# Substitutions in a minibinder against a Streptomyces helix-turn-helix protein

The surface covered by the binder was mostly helical, with small nonpolar side chains lying among hydrogen-bonding and charged groups, and loops along its edges. It belonged to a helix-turn-helix domain-containing protein from Streptomyces. The binder, 66 residues long, laid two helices across it. All structures and binding outcomes described here were computed by prediction rather than measured.

Target sequence: MSIPSPADLARRPAPTPPARPARPAAAGAAATTNSRPPLPPRPTPVLTAEEAIAPGKLTKKEHFRRTFLFGLRASRMHAHARLVGHDLMWRAAHATGRIAPNQQPSLETLAAATGLSTGQVDVALAQLHTRGWLQYRVLREGPRAGTRVMSLAIPAAVLEHIRASRTEQAPDRRAR

Starting binder: MELTKKERVAVRYLKELARNAEKAISVFESSSRGAGEEERARLFKDIIDDLESFANDARLLLRYAE

In silico complex, binder last:
Amino acid sequence: MSIPSPADLARRPAPTPPARPARPAAAGAAATTNSRPPLPPRPTPVLTAEEAIAPGKLTKKEHFRRTFLFGLRASRMHAHARLVGHDLMWRAAHATGRIAPNQQPSLETLAAATGLSTGQVDVALAQLHTRGWLQYRVLREGPRAGTRVMSLAIPAAVLEHIRASRTEQAPDRRAR
Amino acid sequence: MELTKKERVAVRYLKELARNAEKAISVFESSSRGAGEEERARLFKDIIDDLESFANDARLLLRYAE
């Protein structure tokens, strides 16, 4: 457990947005600040919860599916929420996270695909939505007007954390 | 002093988390009926994990209210 196995070496930093894995050591470093040169000032973004979980905007160099799955695995949401999110990503357009109206899965379809009960899927979808990984909209026109449809999103704060992680791991070889 | 926009948004999400917790409890209650002892133990662990997960969501959202 404390001795890293190969699987542990492939593991996070724990990228859970609230975790701050490097930060707990740095937060404890208030006592060590005296031994470090001052860092240049950084802008401190001030985000509401609504802004932090709003859909992040990807650049053209970022791949939605890969980024979504990476962030989802690190989110520390309930295992059921991560499982359902993974299944939804399999159904969604890889570039955008959209799921066509005629490909929207029912609770029963998601339950069968994940091995969860429909109640467990419903709870999982609620957490995904609350945390900003799932968006709903109501269709305004067409034969299915009034129907609620799902699409996937990457919370803006999560996207920022993923970008920071990429820069640390490959500073000169950003995914070009 | 009035609430900030951040605080109003955080309260909205805390209410949403409470609804999610109620939903999880309802699922636990309905699924436990007719379940054997081992299955009930798993369902109990699942509801605890749900509630812990929602508590973490609350801590995240409260950070943004600061």

The binder's first helix ran from target E50 and I53 past T130, A126 and V123. Its second helix met target H78, Q127 and R131 and ended near A49. Each candidate was made from, and compared with, the baseline, meaning the best design up to that point. All substitutions were in the binder.

## V9Y, N20H and A24W

Three side chains on the first helix were enlarged. V9 had rested against target E50 and A24 against target V123, while N20 had touched target A126 and hydrogen-bonded to T130. Predicted affinity decreased sharply, and the starting design remained the baseline. The candidate could not be placed reliably on the target. Crowding by the new rings was plausible, though no single substitution could be blamed.

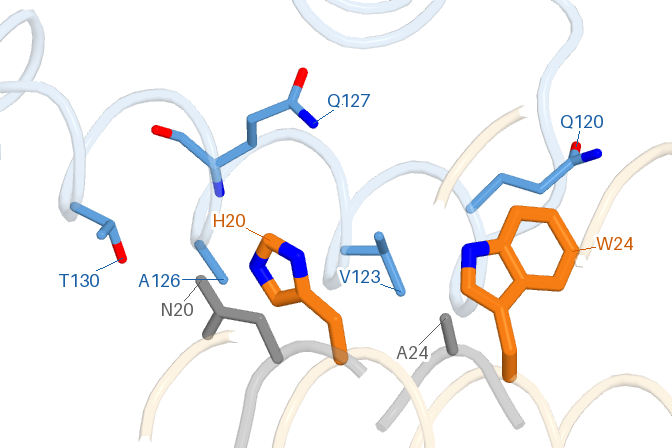
N20H and A24W near target V123, A126 and T130, with old side chains in gray, new ones in orange and target residues in blue. Here and below, any dashes link polar atoms that lie close in one sampled model; the text counts only contacts that most of the models share.

## L60I and R63G

On the second helix, L60 had leaned on target R131, and R63 had no consistent partner. The pair came out far behind in the prediction and was dropped. No dependable binding geometry emerged. Glycine and, less severely, isoleucine suit helices less well than the residues they replaced, so the helix may have been destabilized.

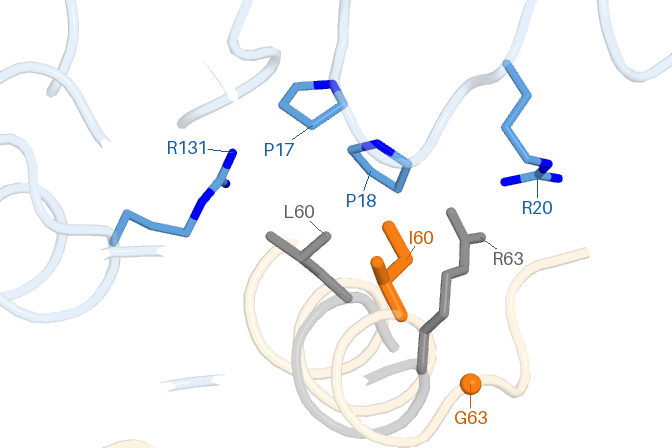
L60I and R63G overlaid on the baseline pose, near target P17, P18, R20 and R131.

## L61I

L61, on the second helix, had lain against target A49. Exchanging it for isoleucine was predicted to strengthen binding greatly, and this candidate became the baseline. I61 only grazed A49, so added contact did not explain the gain. Moving the side chain's branch closer to the backbone may have let the helix settle better.

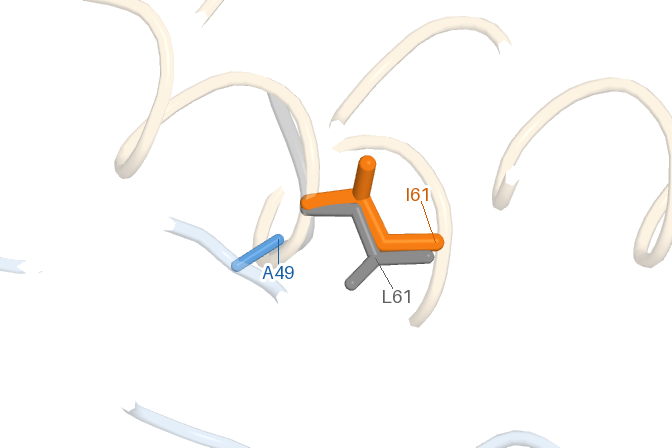
L61I beside target A49.

## N20H and E66A

Histidine replaced N20, the partner of target A126 and T130, and alanine replaced the terminal E66, which had no lasting target contact. The combination was computed to be strongly unfavorable and was set aside. Its position on the target was uncertain. Loss of asparagine's fit against T130 seemed the likelier cause, although E66A could have contributed.

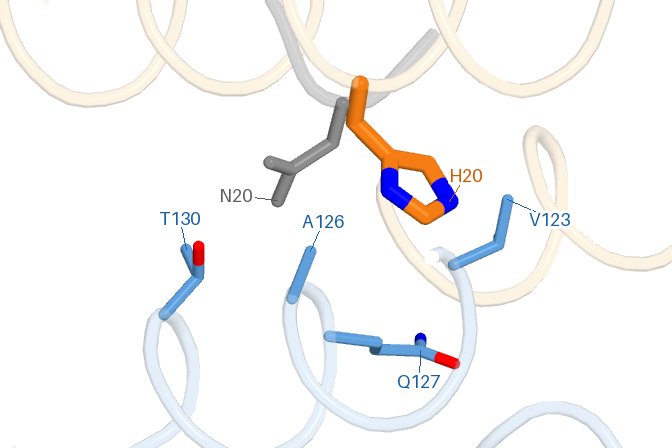
N20H overlaid on the baseline pose, near target V123, A126, Q127 and T130.

## R12Y, E16N and N20V

These substitutions altered a polar stripe on the first helix. R12 had formed a salt bridge with target E50, E16 had hydrogen-bonded to target H129 and T130, and N20 had also bonded to T130. The candidate fell far behind the baseline in the prediction. It had no trustworthy pose, perhaps because it disturbed several polar interactions at once.

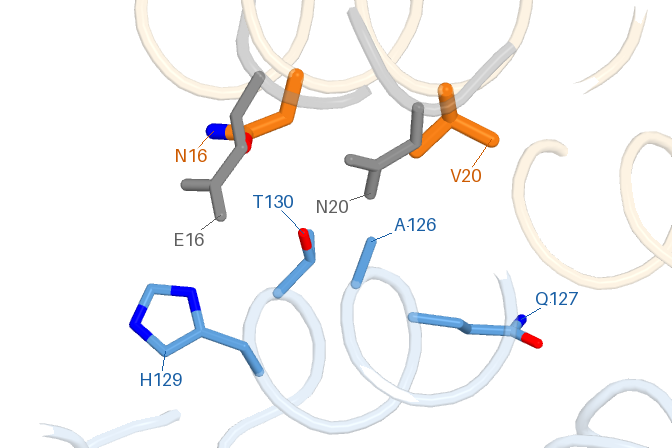
E16N and N20V overlaid on the baseline pose, near target A126, H129 and T130.

## Y13L, V27T and R63E

On the first helix, Y13 had covered target A49, E50 and I53, and V27 had met target G119 and V123. R63 still lacked a regular partner. The trio was predicted to be severely damaging and was discarded. The complex was poorly defined. Losing an aromatic ring, putting a hydroxyl on a nonpolar patch and reversing a charge were all possible causes.

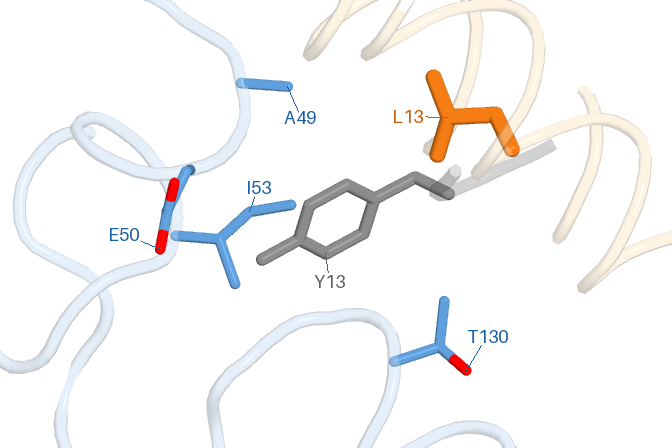
Y13L overlaid on the baseline pose, near target A49, E50, I53 and T130.

## L17I and S31D

Neither L17 nor S31, both on the first helix, touched the target consistently in this baseline. Replacing them with isoleucine and aspartate was predicted to weaken binding greatly, so the baseline stood. No reliable pose was obtained, and this candidate alone could not separate the altered branching from the added charge.

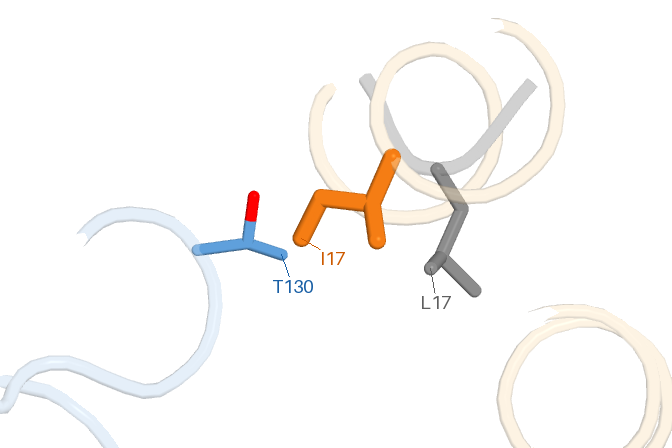
L17I from the double substitution, overlaid on the baseline pose near target T130.

## L17I

Here L17, with no persistent target contact, was changed alone. Predicted affinity again decreased steeply, and the candidate was not kept. Its placement was also uncertain. L17I was therefore enough to cause a large loss in this background without S31D, for reasons the contacts did not reveal.

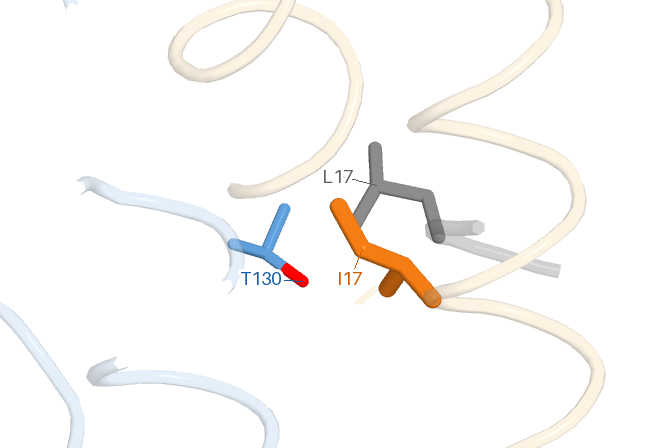
L17I alone, overlaid on the baseline pose near target T130.

## I47L

Binder I47 sat on the second helix without engaging the target. Leucine was predicted to be tolerated, with essentially no change, and the baseline was retained. The new side chain also stayed off the target, consistent with a conservative exchange away from the interface.

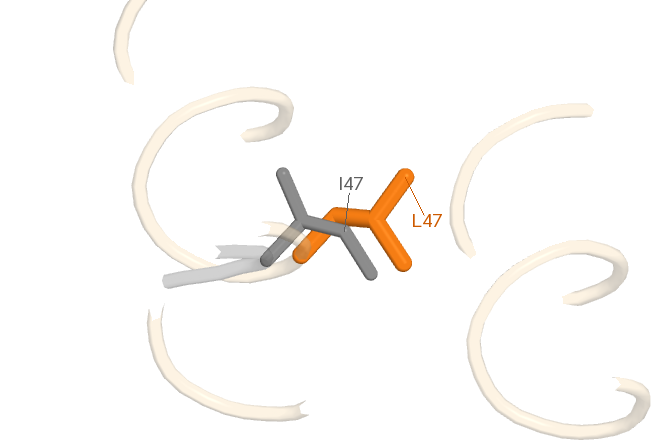
I47L, with no target residue close enough to be drawn.

## S31D and E66R

S31, toward the end of the first helix, and the terminal E66 had both lacked stable target contacts. Their replacement came out ahead in the prediction, and both substitutions entered the baseline. D31 hydrogen-bonded to target S117, while R66 found no regular partner. Binder V27 gained contact with target Q120, and binder K23 lost contact with target A126. The carboxylate probably reached a hydroxyl that the shorter serine could not, although the contribution of E66R was not separated.

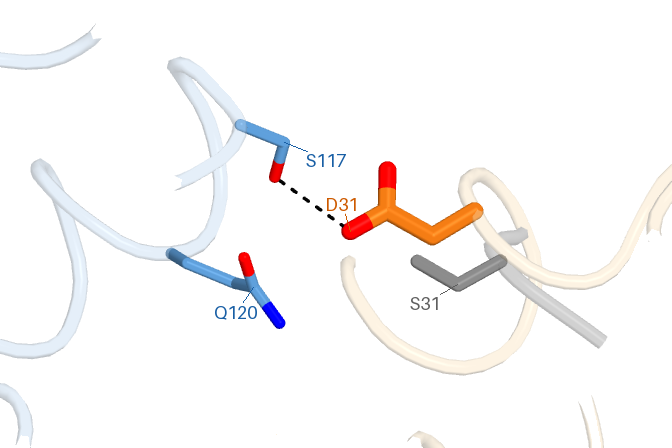
S31D near target S117 and Q120.

## E16Y, L17I and I47L

In this baseline, E16 had hydrogen-bonded to target H129 and T130, L17 had rested on T130, and I47 had remained off the target. The three substitutions together were computed to be favorable and were carried forward. Y16 and I17 only brushed T130, and binder L47 made no lasting contact. Elsewhere, binder I61 settled against target A49, while binder Y64 lost target L47.

These contacts did not readily explain the gain. L17I had been predicted to be damaging alone, so its effect apparently depended on the surrounding sequence, perhaps through packing between the binder's helices.

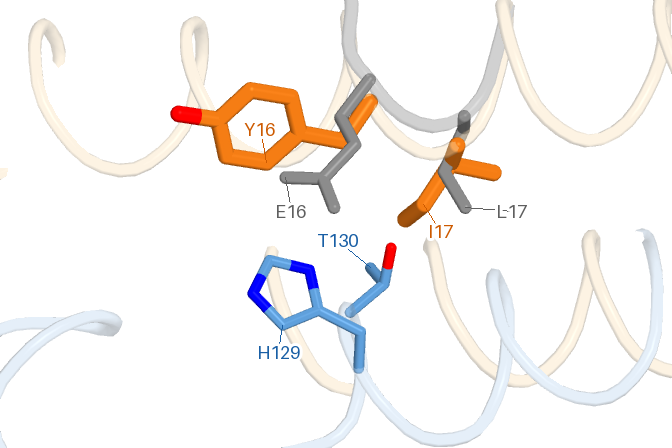
E16Y and L17I near target H129 and T130.

## N56D

N56, on the second helix, had hydrogen-bonded to target R76. Aspartate left predicted affinity about the same and was not adopted. Despite its complementary charge, D56 held no steady contact with the arginine, suggesting that the original bond contributed little.

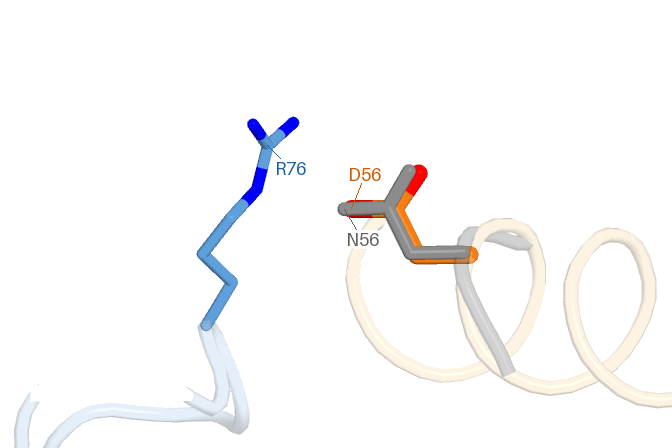
N56D beside target R76.

## L60F

Phenylalanine replaced L60, which had lain against target R131. The candidate came out roughly level in the prediction, and leucine stayed. F60 kept R131 and reached target I53, while binder Y64 regained target L47. The site evidently had room for a ring, but the extra contact brought no clear benefit.

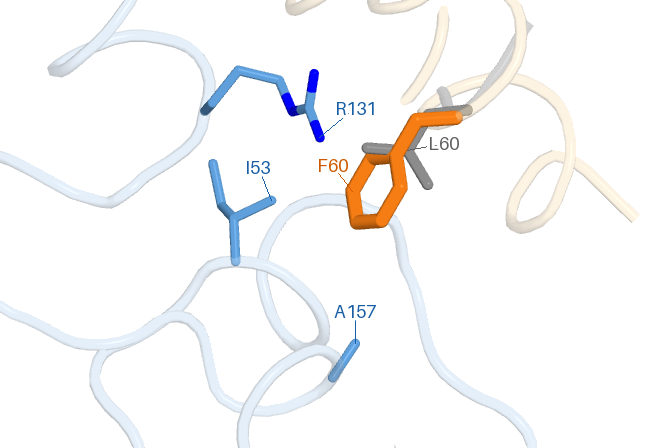
L60F among target I53, R131 and A157.

## V27D and R63K

V27 had nestled against target G119, Q120 and V123, while R63 lay near the similarly charged target R42. This pair was predicted to be highly damaging and was rejected. No convincing pose remained. Since lysine preserved the charge at position 63, the likelier cause was the cost of burying aspartate where valine had fitted.

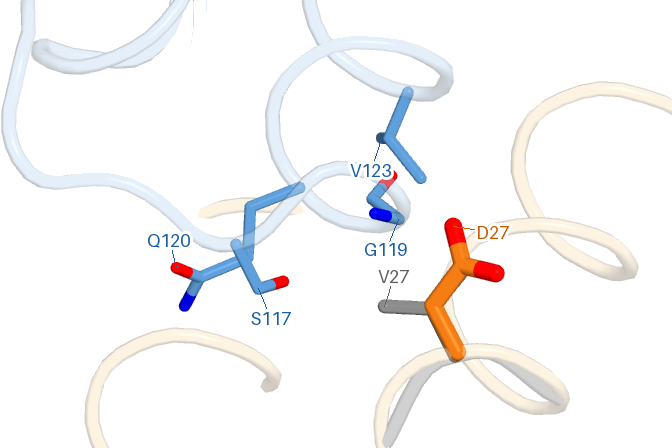
V27D overlaid on the baseline pose, near target S117, G119, Q120 and V123.

## N20V and R63W

N20 had contacted target A126 and hydrogen-bonded to T130, and R63 had sat near target R42. With both replaced, predicted affinity decreased greatly, and the baseline was unchanged. V20 still touched A126 but lost the hydrogen bond. W63 skimmed target P17 and R20, and binder V9 lost target A49. This suggested that packing alone was insufficient at position 20, although tryptophan may have shared the blame.

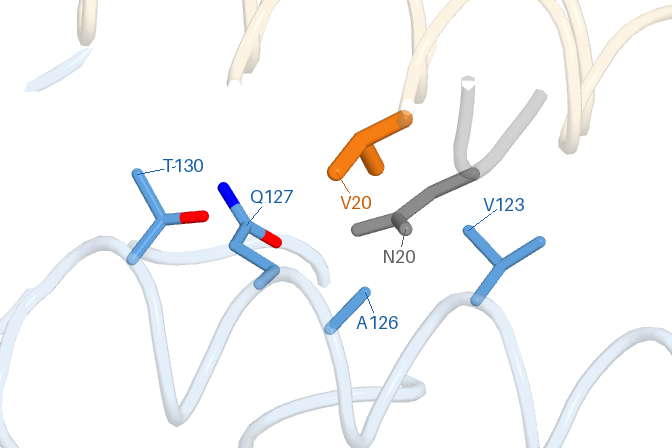
N20V near target V123, A126, Q127 and T130.

## D50H

D50, on the second helix, had rested against target H78. Histidine was computed to be about neutral and was not retained. H50 touched both H78 and target V123, but binder D46 lost its hydrogen bond to target Q120, and binder D49 lost H78. The gains and losses may have cancelled.

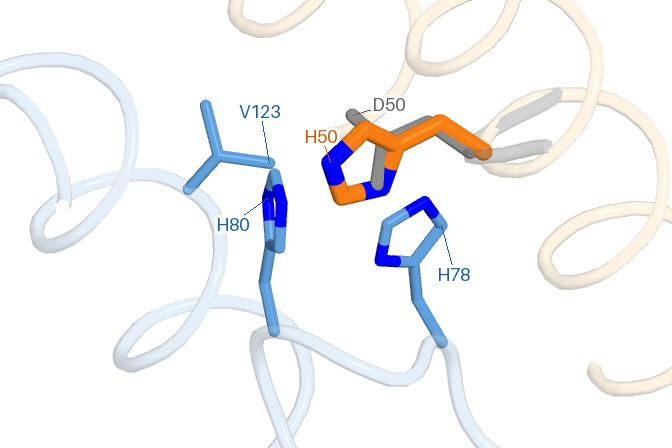
D50H near target H78, H80 and V123.

## N20L, L43Y and N56Q

N20 had hydrogen-bonded to target T130. On the second helix, L43 had just reached target Q120, and N56 had bonded to target R76. The candidate came out far behind in the prediction and was not kept. Its binding geometry was unresolved. Leucine approximates asparagine's size but lacks its hydrogen-bonding amide, which again pointed to position 20 without clearing the other substitutions.

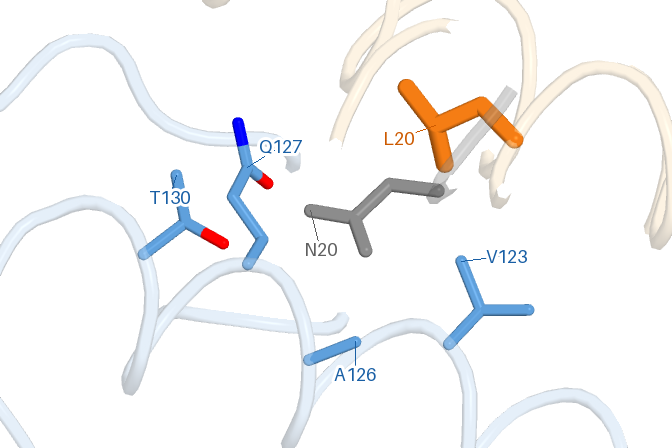
N20L overlaid on the baseline pose, near target V123, A126, Q127 and T130.

## The resulting design

The best design was the baseline established by E16Y, L17I and I47L, which also carried L61I, S31D and E66R. It came out far ahead of the start in the prediction.

Final binder: MELTKKERVAVRYLKYIARNAEKAISVFESDSRGAGEEERARLFKDLIDDLESFANDARLILRYAR

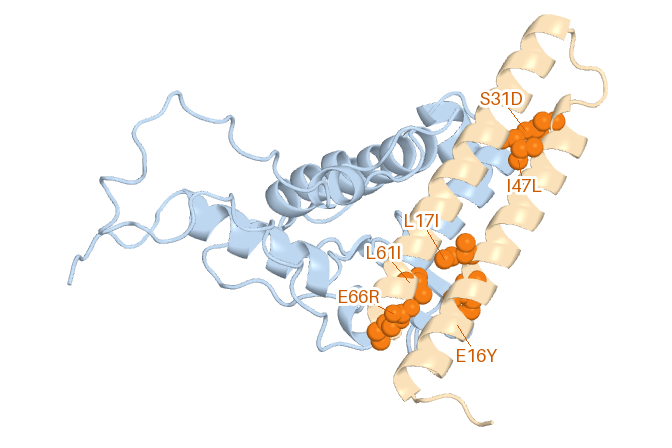
The final complex, with the target in pale blue, the binder in pale orange and side chains that differ from the start as orange spheres.

## What this target wanted from a binder

On the first helix, the predictions favored a small amide at position 20, bonding to target T130, and a compact nonpolar side chain at 27, against target G119 and V123. Every candidate that altered either fell far behind, although always with other substitutions present. Aspartate at 31, reaching target S117, belonged to a favorable pair. The final model also retained Y13 on target I53 and salt bridges from binder R12 and K23 to target E50 and D122, respectively.

On the second helix, isoleucine at 61 gave the only predicted gain traceable to one substitution. Binder S53, F54 and D57 met target Q127, D57 paired with target R131, and Y64 covered the patch around target A49, though none of these was varied. Histidine at 50, aspartate at 56 and phenylalanine at 60 were tolerated without benefit.

The predictions argued against histidine or aliphatic residues at 20, polar residues at 27, and L17I made alone. Replacing R63 also warranted caution, since it occurred only in unfavorable combinations. Overall, they favored preserving the polar anchors and close nonpolar fit over simply adding contacts.